A nanobody against dihydrofolate reductase from Bacteroidia

The target was this Bacteroidia dihydrofolate reductase: MKLSIIVAVAADNAIGKNNDLLWHLPADLKRFKETTMGHTVIMGRNTFYSLPKGALPNRRNIIISTTLKEVSGAECFPSVEKALEAVAQEKEVFVIGGAQLYRATLPFADRLYFTRVSASFGEADTFFPDVNFTEWRPIRSQHFEADEKNIYATTLTIYDRIPYFFNTNKR

The starting nanobody had the sequence: EVQLVESGGGLVQTGDSLRLSCAASGSSSISYFPAWFRQAPGKQRELVARVMGRDDIDYADFAKVRFTISRDTAKQTVYLQMSSLRPEDTAVYYCAVLSGSDVYWGQGTQVTVSS

All structures and binding outcomes here were computed, and none was measured. Residues are numbered sequentially along each chain, not by an antibody scheme.

The nanobody sat across the target's helices and nearby loops. Its F33 lay against target E81 and L84, L98 against target V80 and F108, and F37 and V103 against target P107. In CDR2, R50 formed a salt bridge with target D110, while the CDR3 backbone at G100 hydrogen-bonded to target V80 and E81. Each trial edited the incumbent, the best design up to that point.

Trial 1. R54Y replaced a CDR2 arginine that had no lasting target contact. With this edit, the binder was predicted to bind less strongly. The tyrosine found no partner either, and framework contacts with target P163 and F165 disappeared. Nothing local explained the loss, and the edit was dropped.

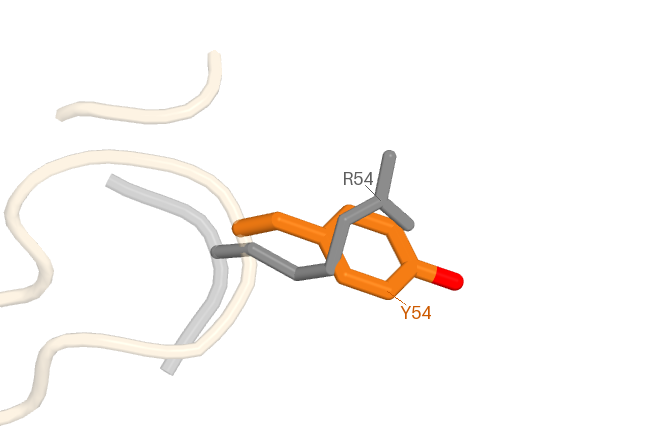
R54Y, with no target residue near enough to draw; close-ups show old side chains gray, new ones orange and target residues blue. Only one of the repeated predictions is pictured each time, with dashes for its possible hydrogen bonds; some don't hold up in repeat predictions, and the text doesn't count them.

Trial 2. P34V changed a CDR1 proline that grazed target F108. The bottom line was greatly improved predicted binding, and the variant became the incumbent. Valine also only grazed F108, while binder D102 gained a hydrogen bond to target Q100 and a few other contacts lapsed. Removing proline's backbone constraint may have helped neighboring residues settle, but the contacts hardly accounted for so large a gain.

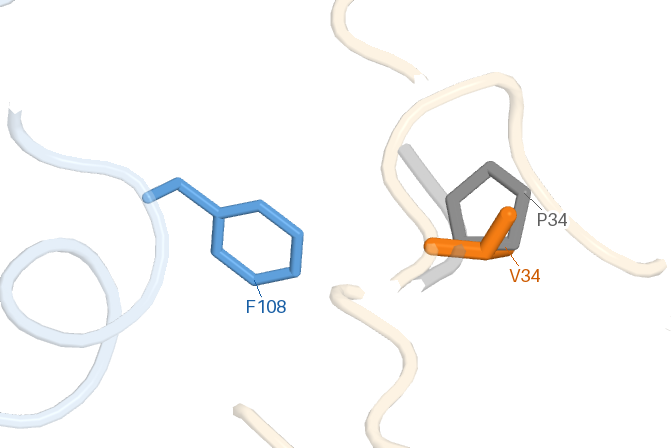
P34V beside target F108.

Trial 3. L98N replaced the CDR3 leucine resting against target V80 and F108. Against the incumbent, its computed binding was judged far worse, and it was discarded. The variant could not be placed reliably on the target. A polar amide probably suited this hydrophobic patch poorly, since burying it sheds water without supplying hydrogen-bond partners.

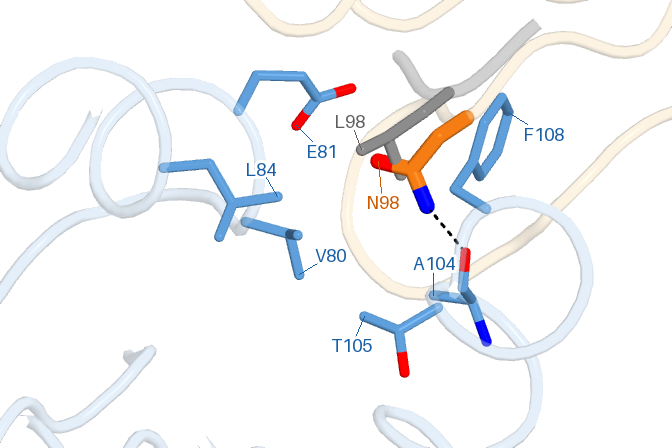
L98N among target V80, E81, L84, A104, T105 and F108.

Trial 4. Y32F/G100V altered a CDR1 tyrosine that brushed target E85 and the glycine whose backbone bonded to target V80 and E81. This binder was a weaker predicted hit and was set aside. F32 still brushed E85. V100 met target S79 and kept the V80 bond but lost those to E81, while binder S101 let go of V80. Branched valine may have disturbed the loop, though neither edit was tested alone.

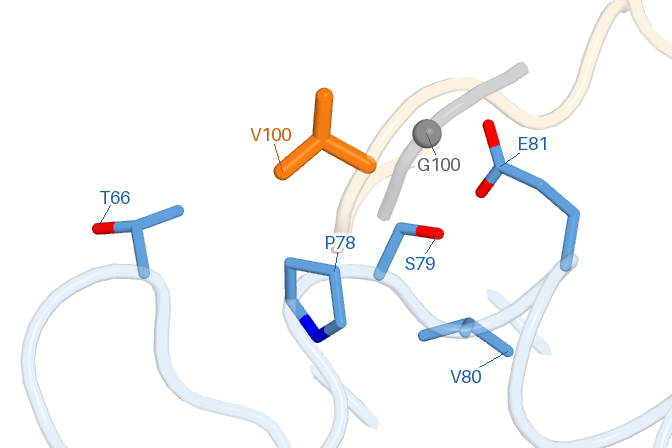
G100V near target T66, P78, S79, V80 and E81.

Trial 5. D56N/S99E changed a CDR2 aspartate and a CDR3 serine, lightly touching target M1 and E81 respectively. The modelled interaction was essentially unaffected, so the incumbent stayed. N56 remained marginal, and E99 brought a negative charge near E81. Any repulsion was apparently mild or offset.

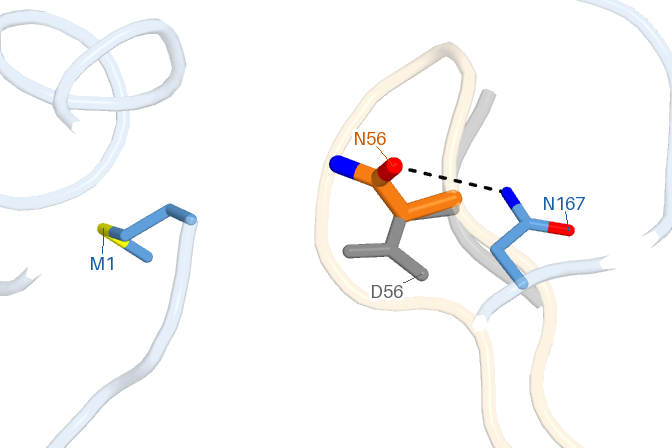
D56N with target M1 and N167.

Trial 6. R50E reversed the charge of the arginine that paired with target D110 and hydrogen-bonded to the target F108 backbone. The interface was predicted to bind far worse, and the edit was rejected. No credible placement emerged. Glutamate could supply neither interaction and would likely repel D110, evidently outweighing any benefit from removing a positive charge near target R161.

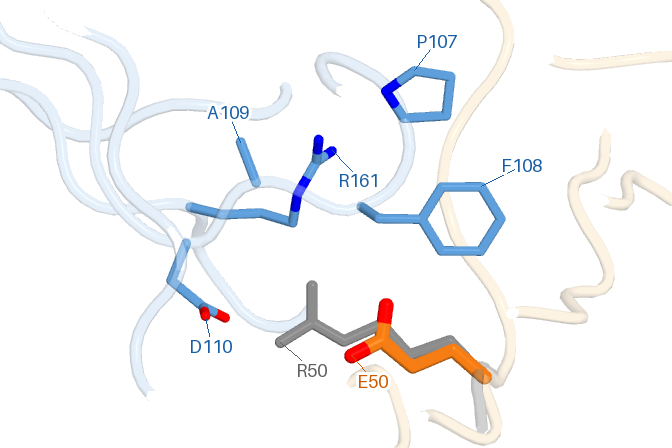
R50E laid onto the earlier pose, near target P107, F108, A109, D110 and R161.

Trial 7. R50F/A96W/G100R replaced the same arginine, a CDR3 alanine at the edge of target F108, and the glycine bonded to target V80 and E81. So edited, the binder was expected to bind much less strongly, and it was not kept. Its position on the target was uncertain. Loss of the salt bridge and crowding by larger side chains were both plausible, but could not be separated.

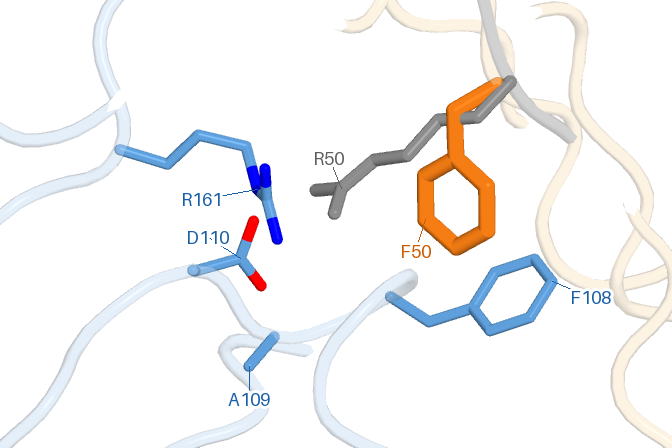
R50F laid onto the earlier pose, near target F108, A109, D110 and R161.

Trial 8. S31N/D56K changed a CDR1 serine lying against target E81 and the aspartate skimming target M1. Predicted binding came out about the same, leaving the incumbent in place. N31 loosened its contact with E81, while K56 formed a salt bridge with target D110. The changes may have cancelled, or a second partner for D110 may have added little.

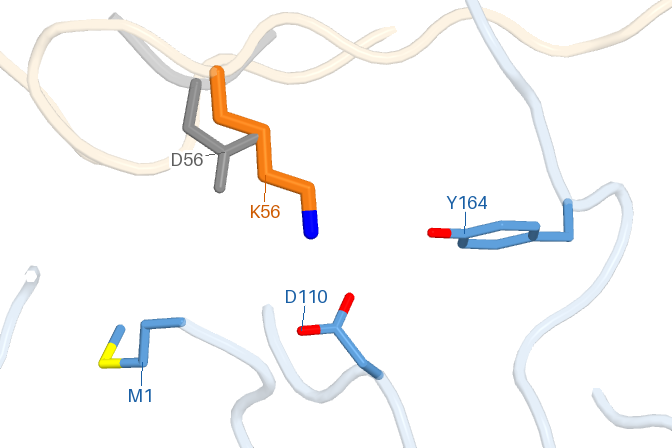
D56K with target M1, D110 and Y164.

Trial 9. Y32P/D56N/G100N edited the residues brushing target E85 and M1, along with the glycine bonded to target V80 and E81. Its computed binding was judged better, and all three edits were carried forward. P32 settled against E85, N56 stayed peripheral, and N100 retained a backbone bond to E81. Binder L98 extended its contacts to target E81 and A104, and binder S101 gained a backbone bond to E81. The loops may have seated more closely, though no single edit could be credited.

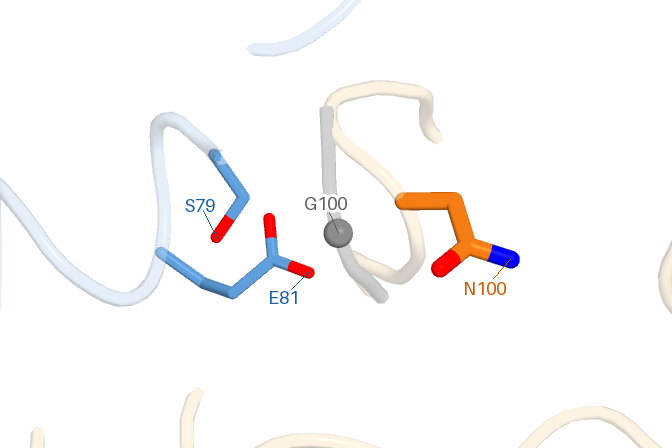
G100N beside target S79 and E81.

Trial 10. R54H/S99H/S101W replaced the unengaged arginine, the serine grazing target E81, and a CDR3 serine hydrogen-bonded to target V80, E81 and Q100. The variant was a weaker predicted hit and was dropped. H54 brushed E85, H99 bonded to E81, and W101 reached target G44, I64, Q100 and L101. However, the serine's bonds vanished, as did a salt bridge from binder D102 to target R103. Added bulk seemed a poor exchange for these polar links.

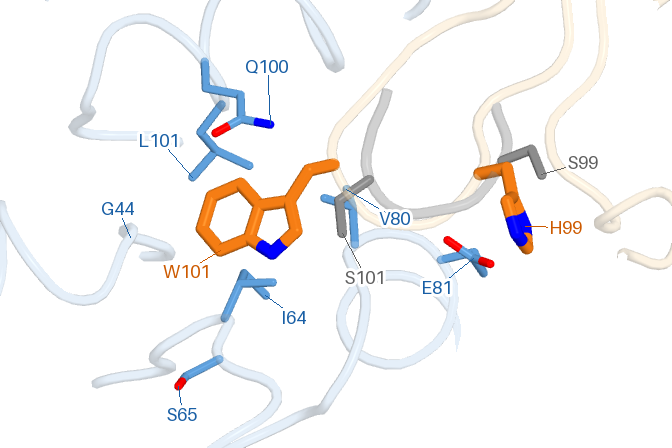
S101W and S99H near target G44, I64, S65, V80, E81, Q100 and L101.

Trial 11. D58L replaced a CDR2 aspartate that now had no stable target contact. The predicted interaction was little changed, and the edit was not adopted. Leucine lay against target F165, and binder L47 regained a backbone bond to target E135. Contacts lost elsewhere, including binder M52 with target F108, may have balanced these gains.

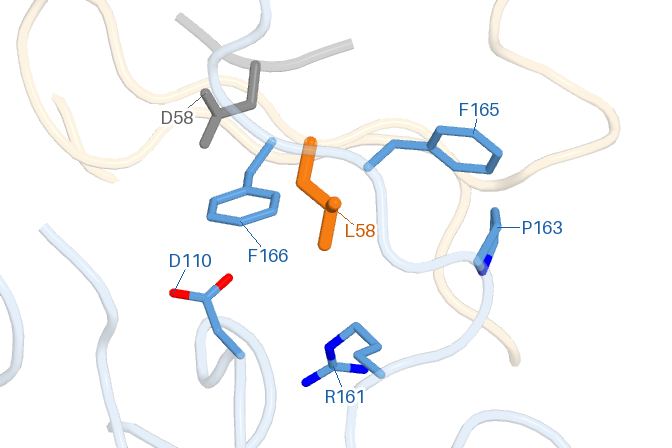
D58L near target D110, R161, P163, F165 and F166.

Trial 12. R50P removed the arginine holding target D110 and the F108 backbone. The modelled interface bound worse, so arginine stayed. Proline made no persistent contact, and the nanobody shifted, gaining some contacts and shedding others. With neither charge nor a hydrogen-bond donor, proline presumably could not hold the original position.

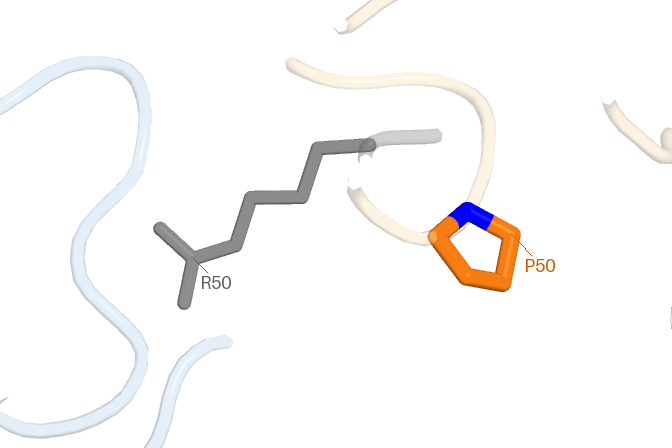
R50P, with the old binder laid onto the new pose and no target residue near enough to draw.

Trial 13. S31A/R50Q/S99T changed both serines beside target E81 and the arginine paired with target D110. With these edits, the binder was predicted to bind far less strongly, and it was rejected. No dependable arrangement of the complex was found. Glutamine can donate hydrogen bonds but lacks arginine's charge and reach, a likely cause, although the other edits may have contributed.

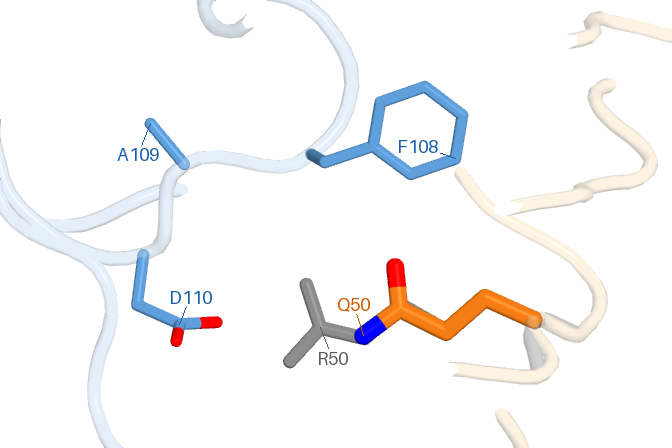
R50Q laid onto the earlier pose, near target F108, A109 and D110.

Trial 14. R50H/S99R replaced the partner of target D110 and the serine at the margin of target E81. The upshot was poorer predicted binding, and the incumbent stood. H50 only skimmed target F108, D110 and Y164, and R99 formed no salt bridge with E81. Histidine, shorter and mostly neutral, probably could not stand in for arginine.

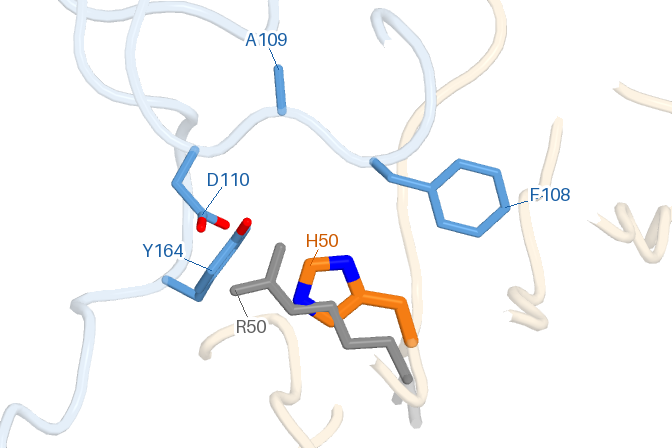
R50H near target F108, A109, D110 and Y164.

Trial 15. I30L/S99Q/D102R changed a CDR1 isoleucine with no target contact, the serine grazing target E81, and the CDR3 aspartate paired with target R103. Computed binding was judged equivalent, and the edits were left behind. L30 stayed unengaged, Q99 remained marginal, and R102 brushed target Q100 and A104. The lost salt bridge thus appeared dispensable in this combination.

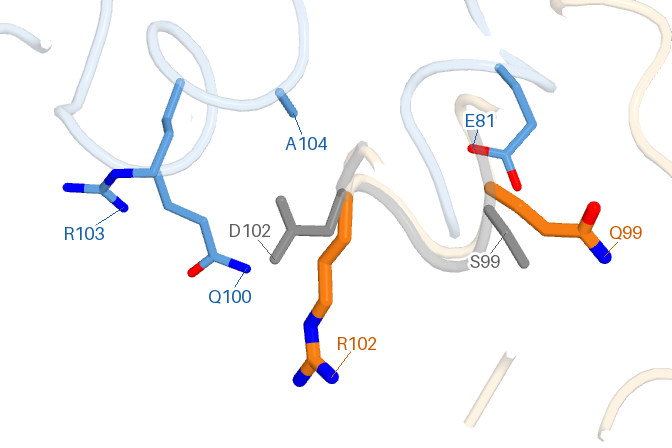
D102R and S99Q with target E81, Q100, R103 and A104.

Trial 16. D58L/S99E combined edits to the unengaged aspartate and the serine beside target E81. This binder was a stronger predicted hit and became the incumbent. L58 lay against target Y164, binder A35 met target F108, and binder L47 engaged target E135 and R161. E99 again sat near the like-charged E81. Since D58L alone had made little difference, the pair may have favored a slightly different seating, but the contacts did not explain how glutamate helped.

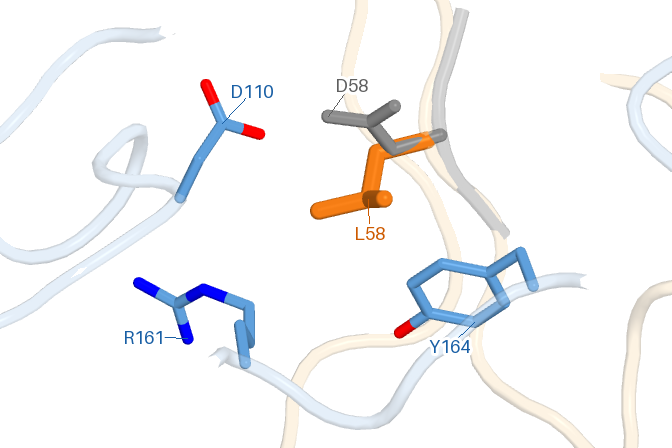
D58L near target D110, R161 and Y164, with the old binder laid onto the new pose.

Trial 17. V34N/R50M/Y59E replaced the valine grazing target F108, the arginine engaging target F108 and D110, and a CDR2 tyrosine brushing target Y164. The modelled interaction suffered, and the variant was dropped. The nanobody sat differently, with M50 against target P138 and neither N34 nor E59 in sustained contact. Losing the charged anchor could explain the move, though the edits were not separated.

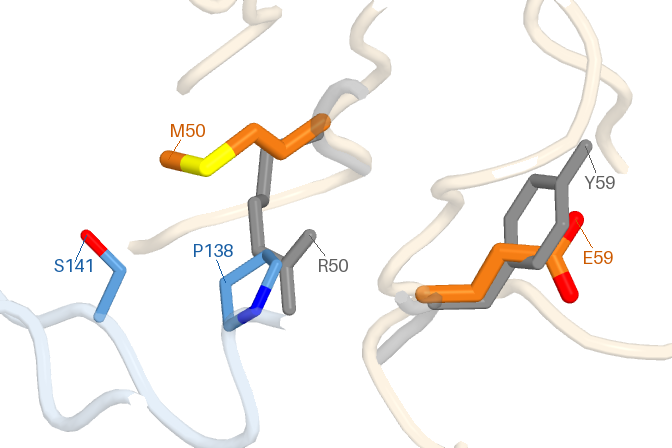
R50M and Y59E near target P138 and S141, with the old binder laid onto the new pose.

Trial 18. M52V shortened the CDR2 methionine resting on target M1 and L3. The interface was predicted to bind worse, and methionine was retained. Valine touched target F108 instead, while binder F33 lost its contact there. The short, branched side chain probably could not span the hydrophobic surface that flexible methionine reached.

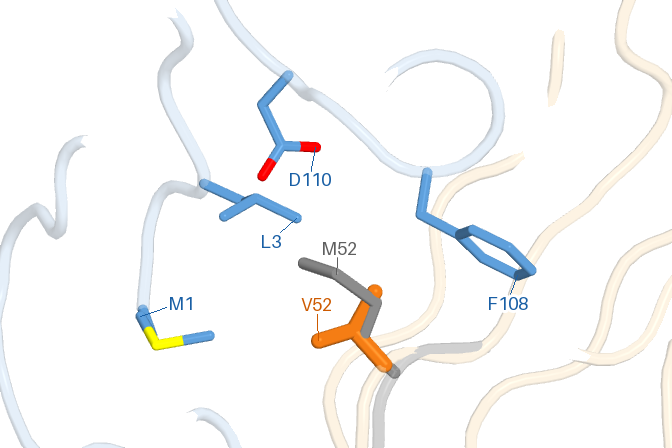
M52V with target M1, L3, F108 and D110.

The best design came from trial 16 and carried Y32P/P34V/D56N/D58L/S99E/G100N. Its interface was modelled with confidence, and its predicted binding was far better than the start's.

Its sequence was: EVQLVESGGGLVQTGDSLRLSCAASGSSSISPFVAWFRQAPGKQRELVARVMGRDNILYADFAKVRFTISRDTAKQTVYLQMSSLRPEDTAVYYCAVLENSDVYWGQGTQVTVSS

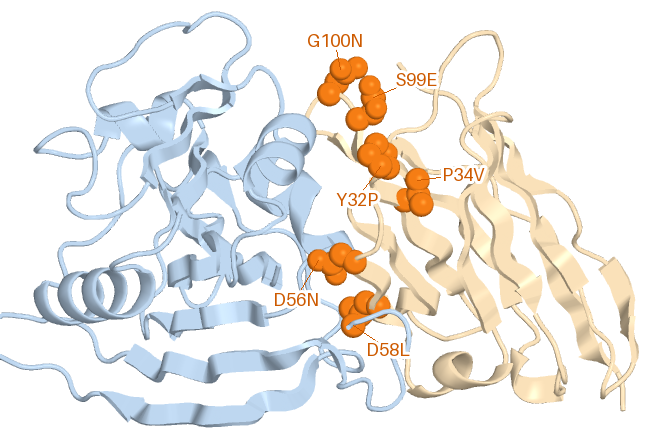
The final complex, with the target pale blue, the binder pale orange and side chains that differ from the start as orange spheres.

The predictions favored a hydrophobic center held by a few polar links. Binder position 98 called for a nonpolar side chain such as leucine against target V80, A104 and F108, with F33 alongside. Position 50 called for arginine, reaching both target D110 and the F108 backbone; every variant lacking it fared worse. Long, flexible methionine at 52 suited target M1 and L3, and valine was strongly preferred to proline at 34. Small, polar S101 accompanied the hydrogen bonds to target V80, E81 and Q100, while P32, N100, L58 and E99 were supported only in combination. The predictions argued against polarity at 98, shortening at 52, tyrosine at 54 and, less certainly, bulk at 101. They also cautioned against trusting a new peripheral salt bridge or nonpolar contact to improve binding by itself.